# Changing a nanobody against a Mycolicibacterium DUF1492 protein

The surface this nanobody covers is largely helical, with arginines and lysines set among leucines, alanines and a tryptophan. It belongs to a DUF1492 domain-containing protein from Mycolicibacterium.

Target sequence, possibly a single domain: MNAITSRRNSIGRLDTSNDRRSKLAAARTVEKARAGIDIITSAPPARGSTVIAAREQYLQVLRLRVKYPDDSLTQLAERMGVTKNAYWSLLRRALLHANKIRLKDGR

Starting nanobody: QVQLVESGGGLVQPGGSLRLSCAASGFTFKPDMMAWFRQAPGKEREGVSWLDTGDGSPTYVDSVKDRFTISRHNANNTVYLQMNMLKPEDTAIYYCAATLVAEDDYGESNFDYWGQGTQVTVSS

This is the structural model for those sequences.
């Protein structure tokens, strides 16, 4: 894939019929999403309306990934009423959030 | 804490070789992709090479293809960039980066973790 957004019609896991590779990547994400849900829901509730809203949004995006494991990012985004890039950004942030929680709990 | 630490940079003459290392620690989830980016003086940071940590598939930008090799040590979290036939235009700060999810794009905005960078200078 070519880096700087210059689309090499090449790379992609998303821009060609590279089905097999895309399905493998999605499966890895589904497994991480399952673990992320467990981590976030097992953590103590956070305080603050902004933090609570973000947590709910993170859980929503992770649960959609798990509920529809065969959906593309575009299809998942449509279910949430957001753009593909917005869904992708939230998914990454949700997993990052779970990673931070687990690191604190690991002590 | 998640930490990426680069090493192996230095000064080398044109045609020379260097091997950069990136030691990663503190990940709860294995990163989907690790990568090397570089930033030359006065330029924007650009991607150089990417490694899918699941199947080990490397990707390179054309300007370094056949000269650079990205790899990892067996099942550990250390990634390497072997740089051969170095040219003055390869002079840059090289950064190691990682992302937990790599379903879409190789651009730097999709990478959540970054090292501090290591300087590579190719000069006669």
């Amino acid at each position: 894939m070519n880096a700087i957004t210059s689309r090499r019609n090449s790379i992609g896991r998303l821009d060609t019929s590279n089905d097999r590779r895309s399905k493998l990547a999605a499966a890895r994400t589904v497994e991480k999403a399952r673990a992320g849900i467990d981590i976030i829901t097992s953590a103590p509730p956070a305080r603050g309306s902004t933090v609570i809203a973000a947590r709910e949004q993170y859980l929503q995006v992770l649960r959609l990934r798990v509920k529809y494991p065969d959906d593309s990012l575009t299809q998942l985004a449509e279910r949430m009423g957001v753009t593909k890039n917005a869904y992708w950004s939230l998914l990454r942030r949700a997993l990052l959030h779970a990673n931070k929680i687990r690191l604190k709990d690991g002590r | 804490q998640v930490q990426l630490v680069e090493s192996g940079g230095g000064l080398v003459q044109p045609g020379g070789s260097l091997r950069l290392s990136c030691a990663a620690s503190g990940f709860t989830f294995k990163p989907d992709m690790m990568a090397w980016f570089r930033q030359a003086p006065g330029k924007e940071r650009e991607g150089v090479s990417w490694l899918d940590t699941g199947d080990g598939s490397p990707t390179y930008v054309d300007s370094v293809k056949d000269r650079f090799t990205i790899s990892r040590h067996n099942a550990n979290n250390t990634v390497y960039l072997q740089m051969n036939m170095l040219k003055p235009e390869d002079t840059a700060i090289y950064y190691c980066a990682a992302t937990l999810v790599a379903e879409d794009d190789y651009g730097e905005s999709n990478f959540d973790y970054w090292g501090q960078g290591t300087q590579v200078t190719v000069s006669s």

All structures and outcomes here come from computed predictions of the interface, not from measurements. Residues are numbered sequentially along each chain, without an antibody scheme. Each mutant is compared with the current lead, initially the starting nanobody, which has no reliable placement on the target.

## S57→L

Does a hydrophobic leucine in place of this CDR2 serine help?

Result: Computed binding is about the same, and the placement stays uncertain. The change is not kept.

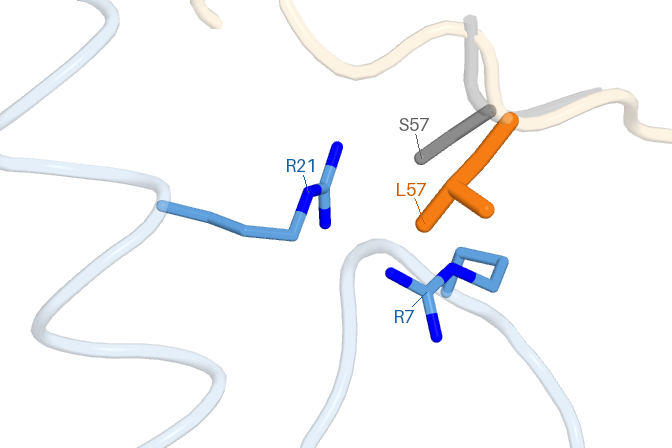
S57→L near target R7 and R21, with the old side chain gray, the new one orange and target residues blue. In every panel, a dashed line is a polar contact in that particular model; some don't hold up in repeat predictions, and the text doesn't count them.

## D32→S/S109→G

What if CDR1 gives up a negative charge and CDR3 gains a flexible glycine?

Result: Predicted affinity is lower, so both are dropped. No dependable contacts explain why.

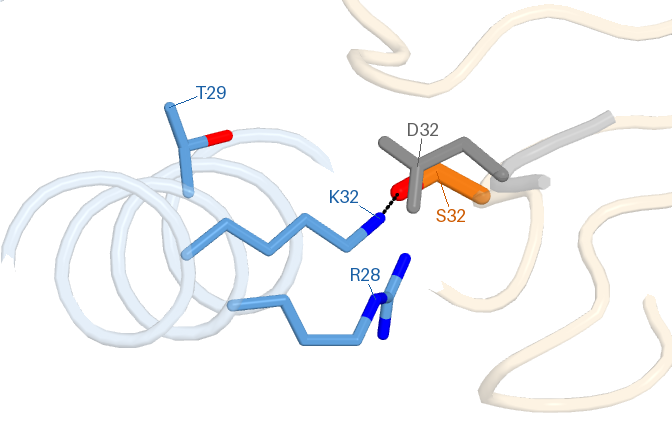
D32→S with target R28, T29 and K32.

## D32→H/L100→F

How do two rings fare, histidine in CDR1 and phenylalanine in CDR3?

Result: The calculation disfavors them, and the placement remains unresolved. Both mutants lacking binder D32 lose ground, hinting that its charge matters, though neither isolates it.

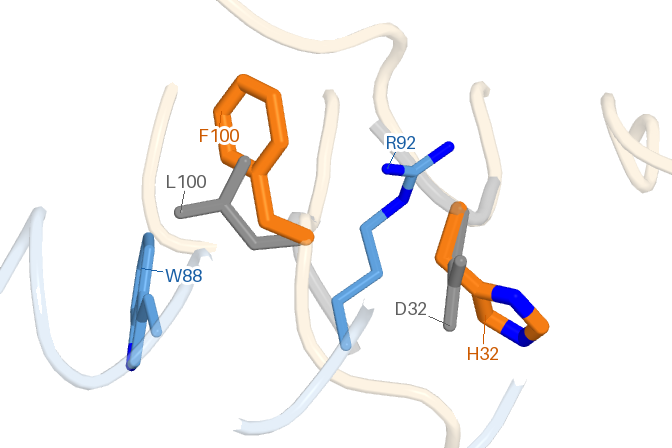
L100→F and D32→H with target W88 and R92, the old binder overlaid on the new pose.

## T28→A

Does trimming this CDR1 threonine, and so removing its hydroxyl, matter?

Result: Predicted binding is essentially unchanged, with no trustworthy interface to inspect. Threonine stays.

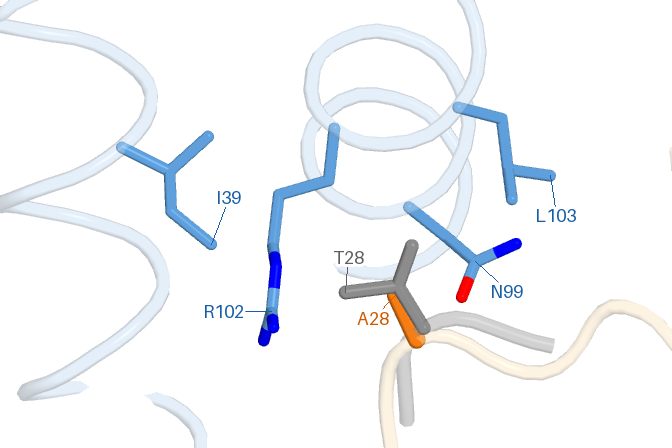
T28→A beside target I39, N99, R102 and L103.

## F111→Q

What happens when an aromatic CDR3 residue becomes polar glutamine?

Result: Computed binding goes down, and phenylalanine is retained. The model is too uncertain to supply a reason.

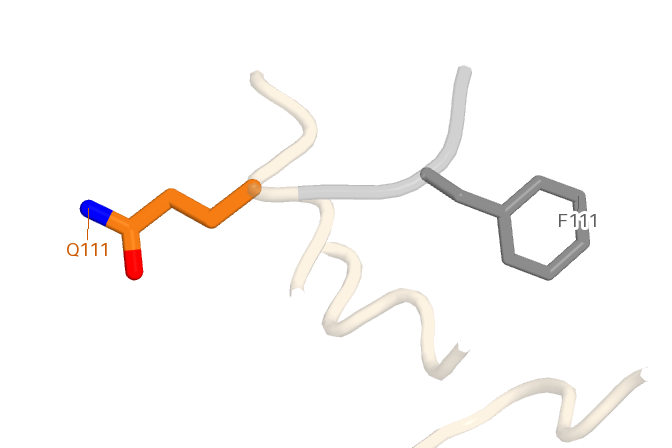
F111→Q, the old binder overlaid on the new pose, with no target residue near enough to draw.

## E103→S/Y113→E

CDR3 loses a glutamate at one position and gains one at another, neither with established contacts. Does moving the charge help?

Result: Predicted binding is stronger, and this mutant becomes the current lead. The nanobody now has a defined placement, with its S103 against target W88 and its E113 grazing target L96. Small serine may fit beside the tryptophan better than glutamate, but either change could be responsible.

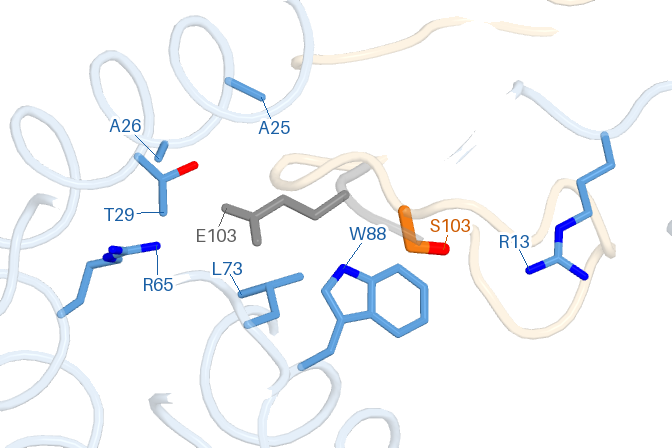
E103→S with target residues including R13, T29, L73 and W88.

## V101→R

In CDR3, V101 nestles among target T29, W88, L91 and R92, and its backbone hydrogen-bonds to W88. Can arginine take its place?

Result: Predicted affinity is far lower, so valine stays. The defined placement is lost, probably because a long, positive side chain suits neither this snug, partly hydrophobic site nor the neighboring target R92.

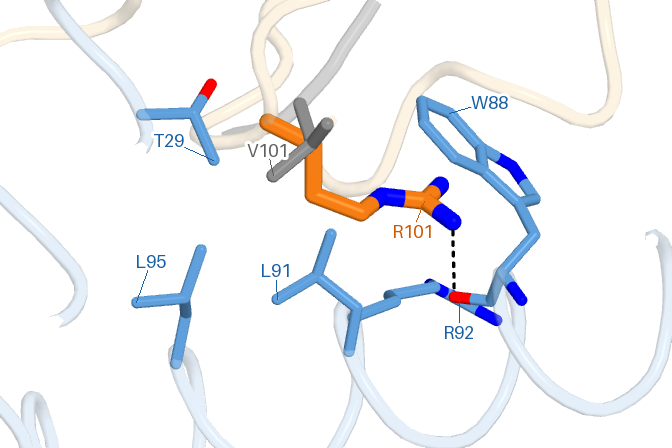
V101→R among target T29, W88, L91, R92 and L95.

## G26→Y/G54→S

G26 in CDR1 makes a backbone hydrogen bond to target N99, while G54 in CDR2 just brushes target R28. What if both gain side chains?

Result: The pair is predicted to weaken binding and is discarded. Binder Y26 rests on target L103 instead of bonding to N99, and binder S54 adds no contact. The nanobody shifts, and its D104 loses a salt bridge to target K84. These lost polar links may outweigh the new packing.

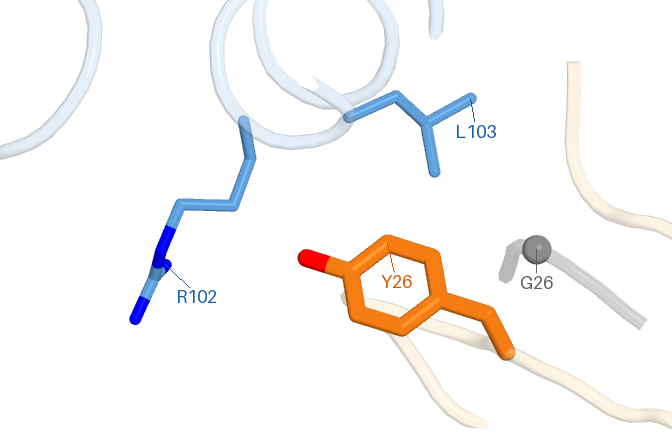
G26→Y beside target R102 and L103.

## G26→V/D32→Y

Within CDR1, G26 bonds to target N99, and D32 forms salt bridges with target R28 and K32. How do valine and tyrosine compare?

Result: Computed binding drops sharply, and the current lead stands. No reliable placement survives. Tyrosine cannot form the salt bridges, and valine may strain a backbone suited to glycine, but their effects cannot be separated.

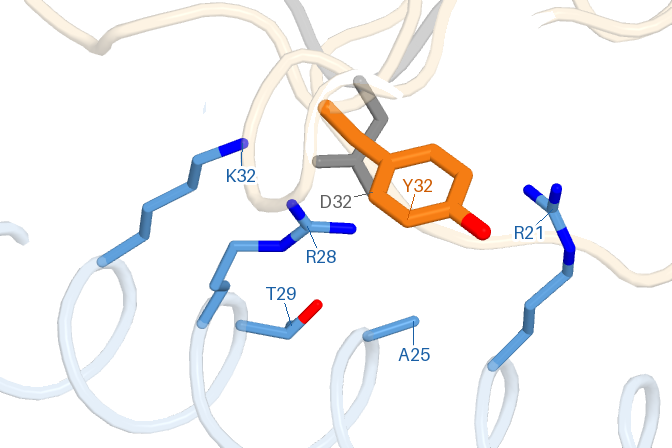
D32→Y with target R21, A25, R28, T29 and K32.

## T59→L/D105→L

T59 in CDR2 scarcely reaches target L14, and D105 in CDR3 has no consistent partner. Do two leucines make a difference?

Result: Predicted affinity stays about level, so neither is adopted. Binder L105 lies against target W88, while binder L59 makes no lasting contact. A new contact need not bring a net gain.

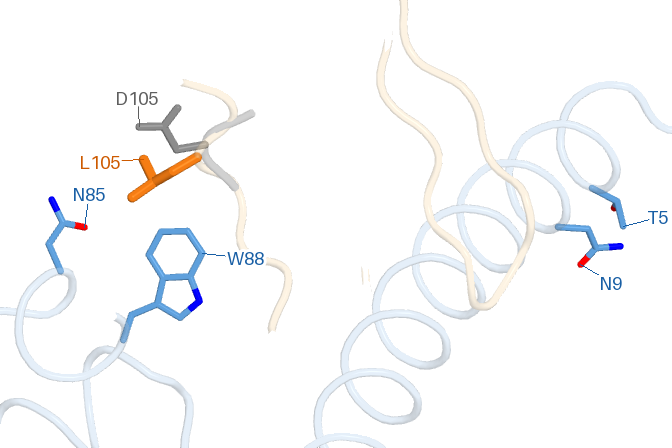
D105→L near target T5, N9, N85 and W88.

## G54→I

G54 in CDR2 only skims target R28. What does a branched hydrophobic side chain do here?

Result: Predicted binding is much stronger, making this mutant the current lead. The nanobody shifts, and its I54 settles against target R21, L24, A25 and R28. Leucine, alanine and the arginines' carbon stems offer a nonpolar patch, which isoleucine probably covers better than glycine or the serine tried in an earlier pair.

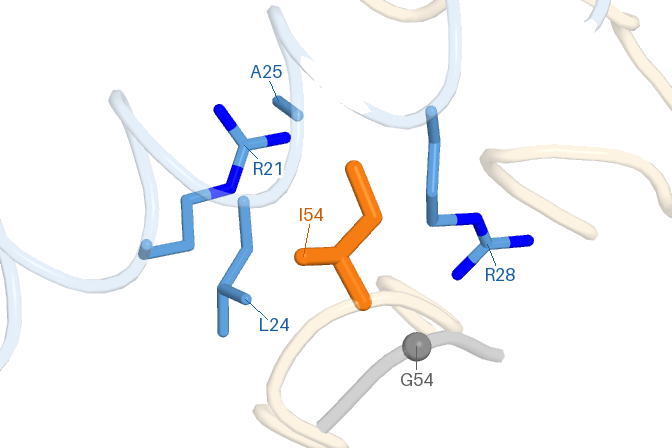
G54→I with target R21, L24, A25 and R28.

## D112→F

D112 in CDR3 touches target R92 and L96 and forms a salt bridge with that arginine. Can an aromatic ring do the job?

Result: The change is disfavored by the calculation and left behind. Binder F112 contacts target W88 and R92, but the salt bridge is gone, and binder V101 no longer packs against R92. The charge pair appears more valuable than the ring.

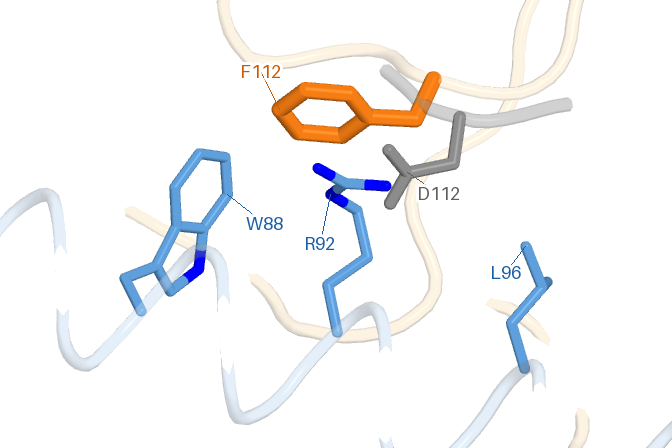
D112→F beside target W88, R92 and L96.

## D55→W

D55 in CDR2 leans on target R21. How does a much larger, uncharged tryptophan fare?

Result: Predicted affinity is lower, so aspartate remains. Binder W55 meets target L24 instead, and the pose moves. Its bulk may displace the loop, or the negative charge may be missed near the arginine.

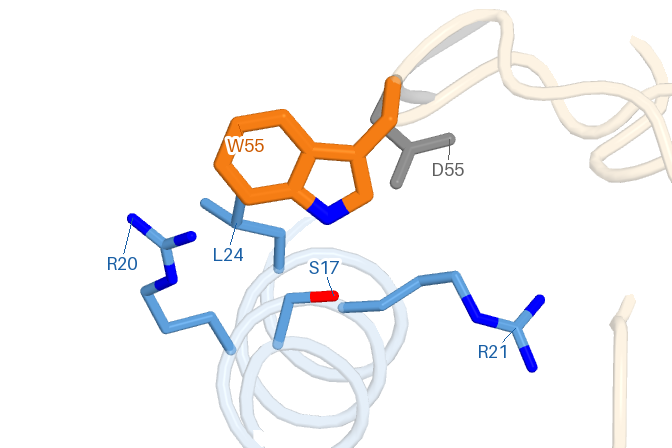
D55→W with target S17, R20, R21 and L24, the old binder overlaid on the new pose.

## L100→Y

L100 in CDR3 sits against target L95 and L96, with a backbone hydrogen bond to target K32. Does tyrosine suit this spot?

Result: Computed binding goes down, and leucine is kept. Tyrosine holds on to target K32 and L96 but loses L95, while binder G26 loses its bond to target N99. The longer, flatter side chain probably fits the leucine pair less well.

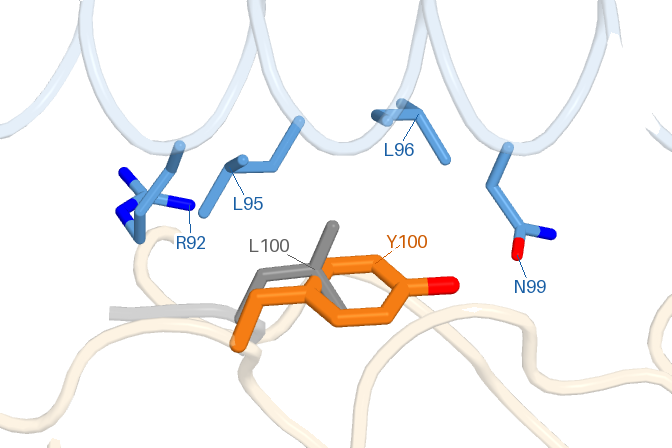
L100→Y near target R92, L95, L96 and N99.

## F29→V

F29 in CDR1 spans target K32, L95 and A98. What if it becomes smaller but stays hydrophobic?

Result: Predicted binding is far weaker, so phenylalanine stays. Valine reaches only target K32, the nanobody shifts, and binder V101 loses its backbone bond to target W88. The ring's reach seems to anchor the wider interface.

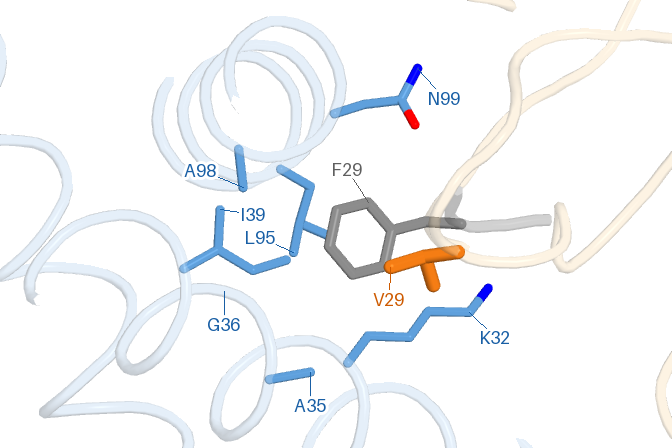
F29→V among target residues including K32, I39, L95 and A98.

## T99→S

T99 in CDR3 makes only glancing contact with target R92. Does removing a methyl group matter?

Result: This is predicted to weaken binding and is not kept. Serine grazes target W88 and R92, and binder A102 gains a backbone hydrogen bond to W88. These contacts do not explain the decline.

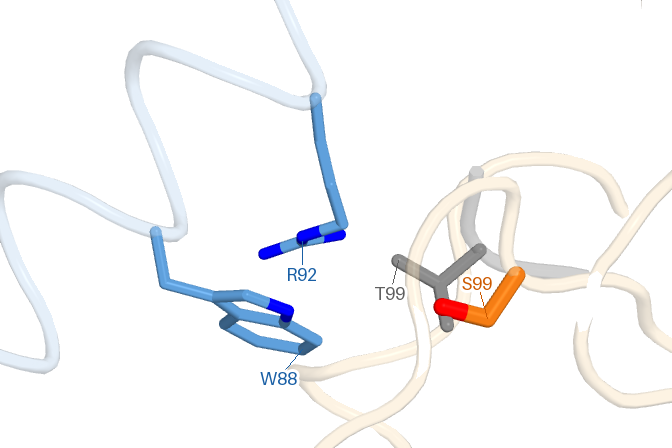
T99→S with target W88 and R92.

## P31→I

P31 in CDR1 lightly touches target R28 and K32. What follows when rigid proline gives way to isoleucine?

Result: Computed binding goes up greatly, and the mutant becomes the current lead. Binder I31 makes a backbone hydrogen bond to target R28, which now packs with binder K30 instead of I54. Binder S103 also gains a hydrogen bond to target K84. The benefit may come from freeing the backbone more than from isoleucine's side chain.

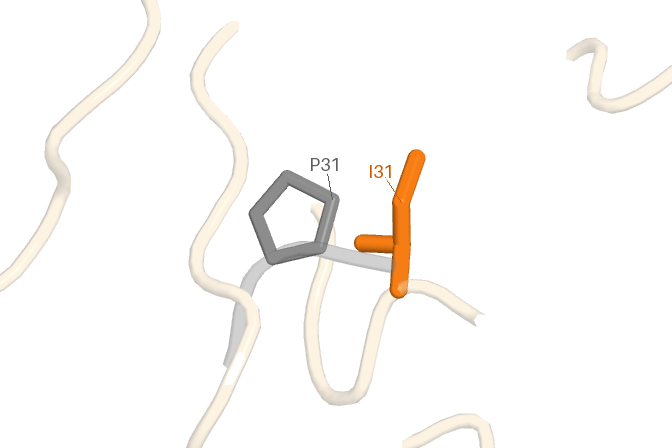
P31→I, with no target residue close enough to be drawn.

## E103→S/Y113→E/G54→I/P31→I

The best design carries these four changes. It has a confidently modelled interface and far stronger predicted binding than the start.

Final nanobody: QVQLVESGGGLVQPGGSLRLSCAASGFTFKIDMMAWFRQAPGKEREGVSWLDTIDGSPTYVDSVKDRFTISRHNANNTVYLQMNMLKPEDTAIYYCAATLVASDDYGESNFDEWGQGTQVTVSS

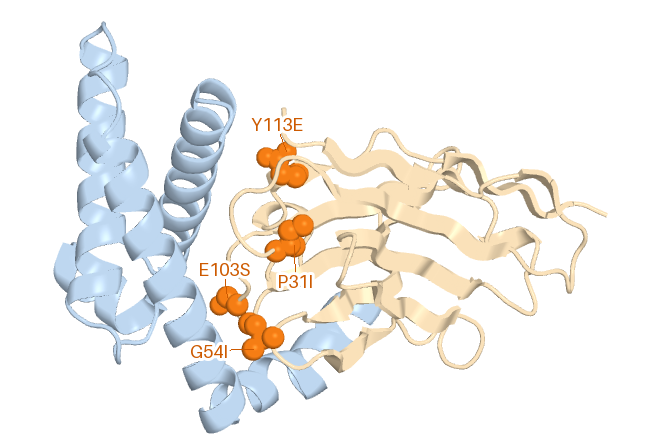
The final complex, with the target pale blue, the binder pale orange and the side chains changed from the start as orange spheres.

## What this target wants

The predictions favor hydrophobic side chains sized to their sites: binder F29 reaching target L95 and A98, binder I54 on target L24 and A25, binder L100 on target L95 and L96, and compact binder V101 beside target W88 and L91.

They also favor aspartates facing the target's positive charges. Binder D32 pairs with target R28 and K32, while binder D52, D104 and D112 pair with target R21, K84 and R92, respectively. Of these, only D112 is tested alone.

In CDR1, the favored design keeps G26, with its backbone bond to target N99, and has isoleucine rather than proline at 31. In CDR3, S103 and E113 are supported only as a pair.

The calculation argues against arginine at binder position 101, shrinking F29 or T99, and putting aromatic rings in place of D55, L100 or D112.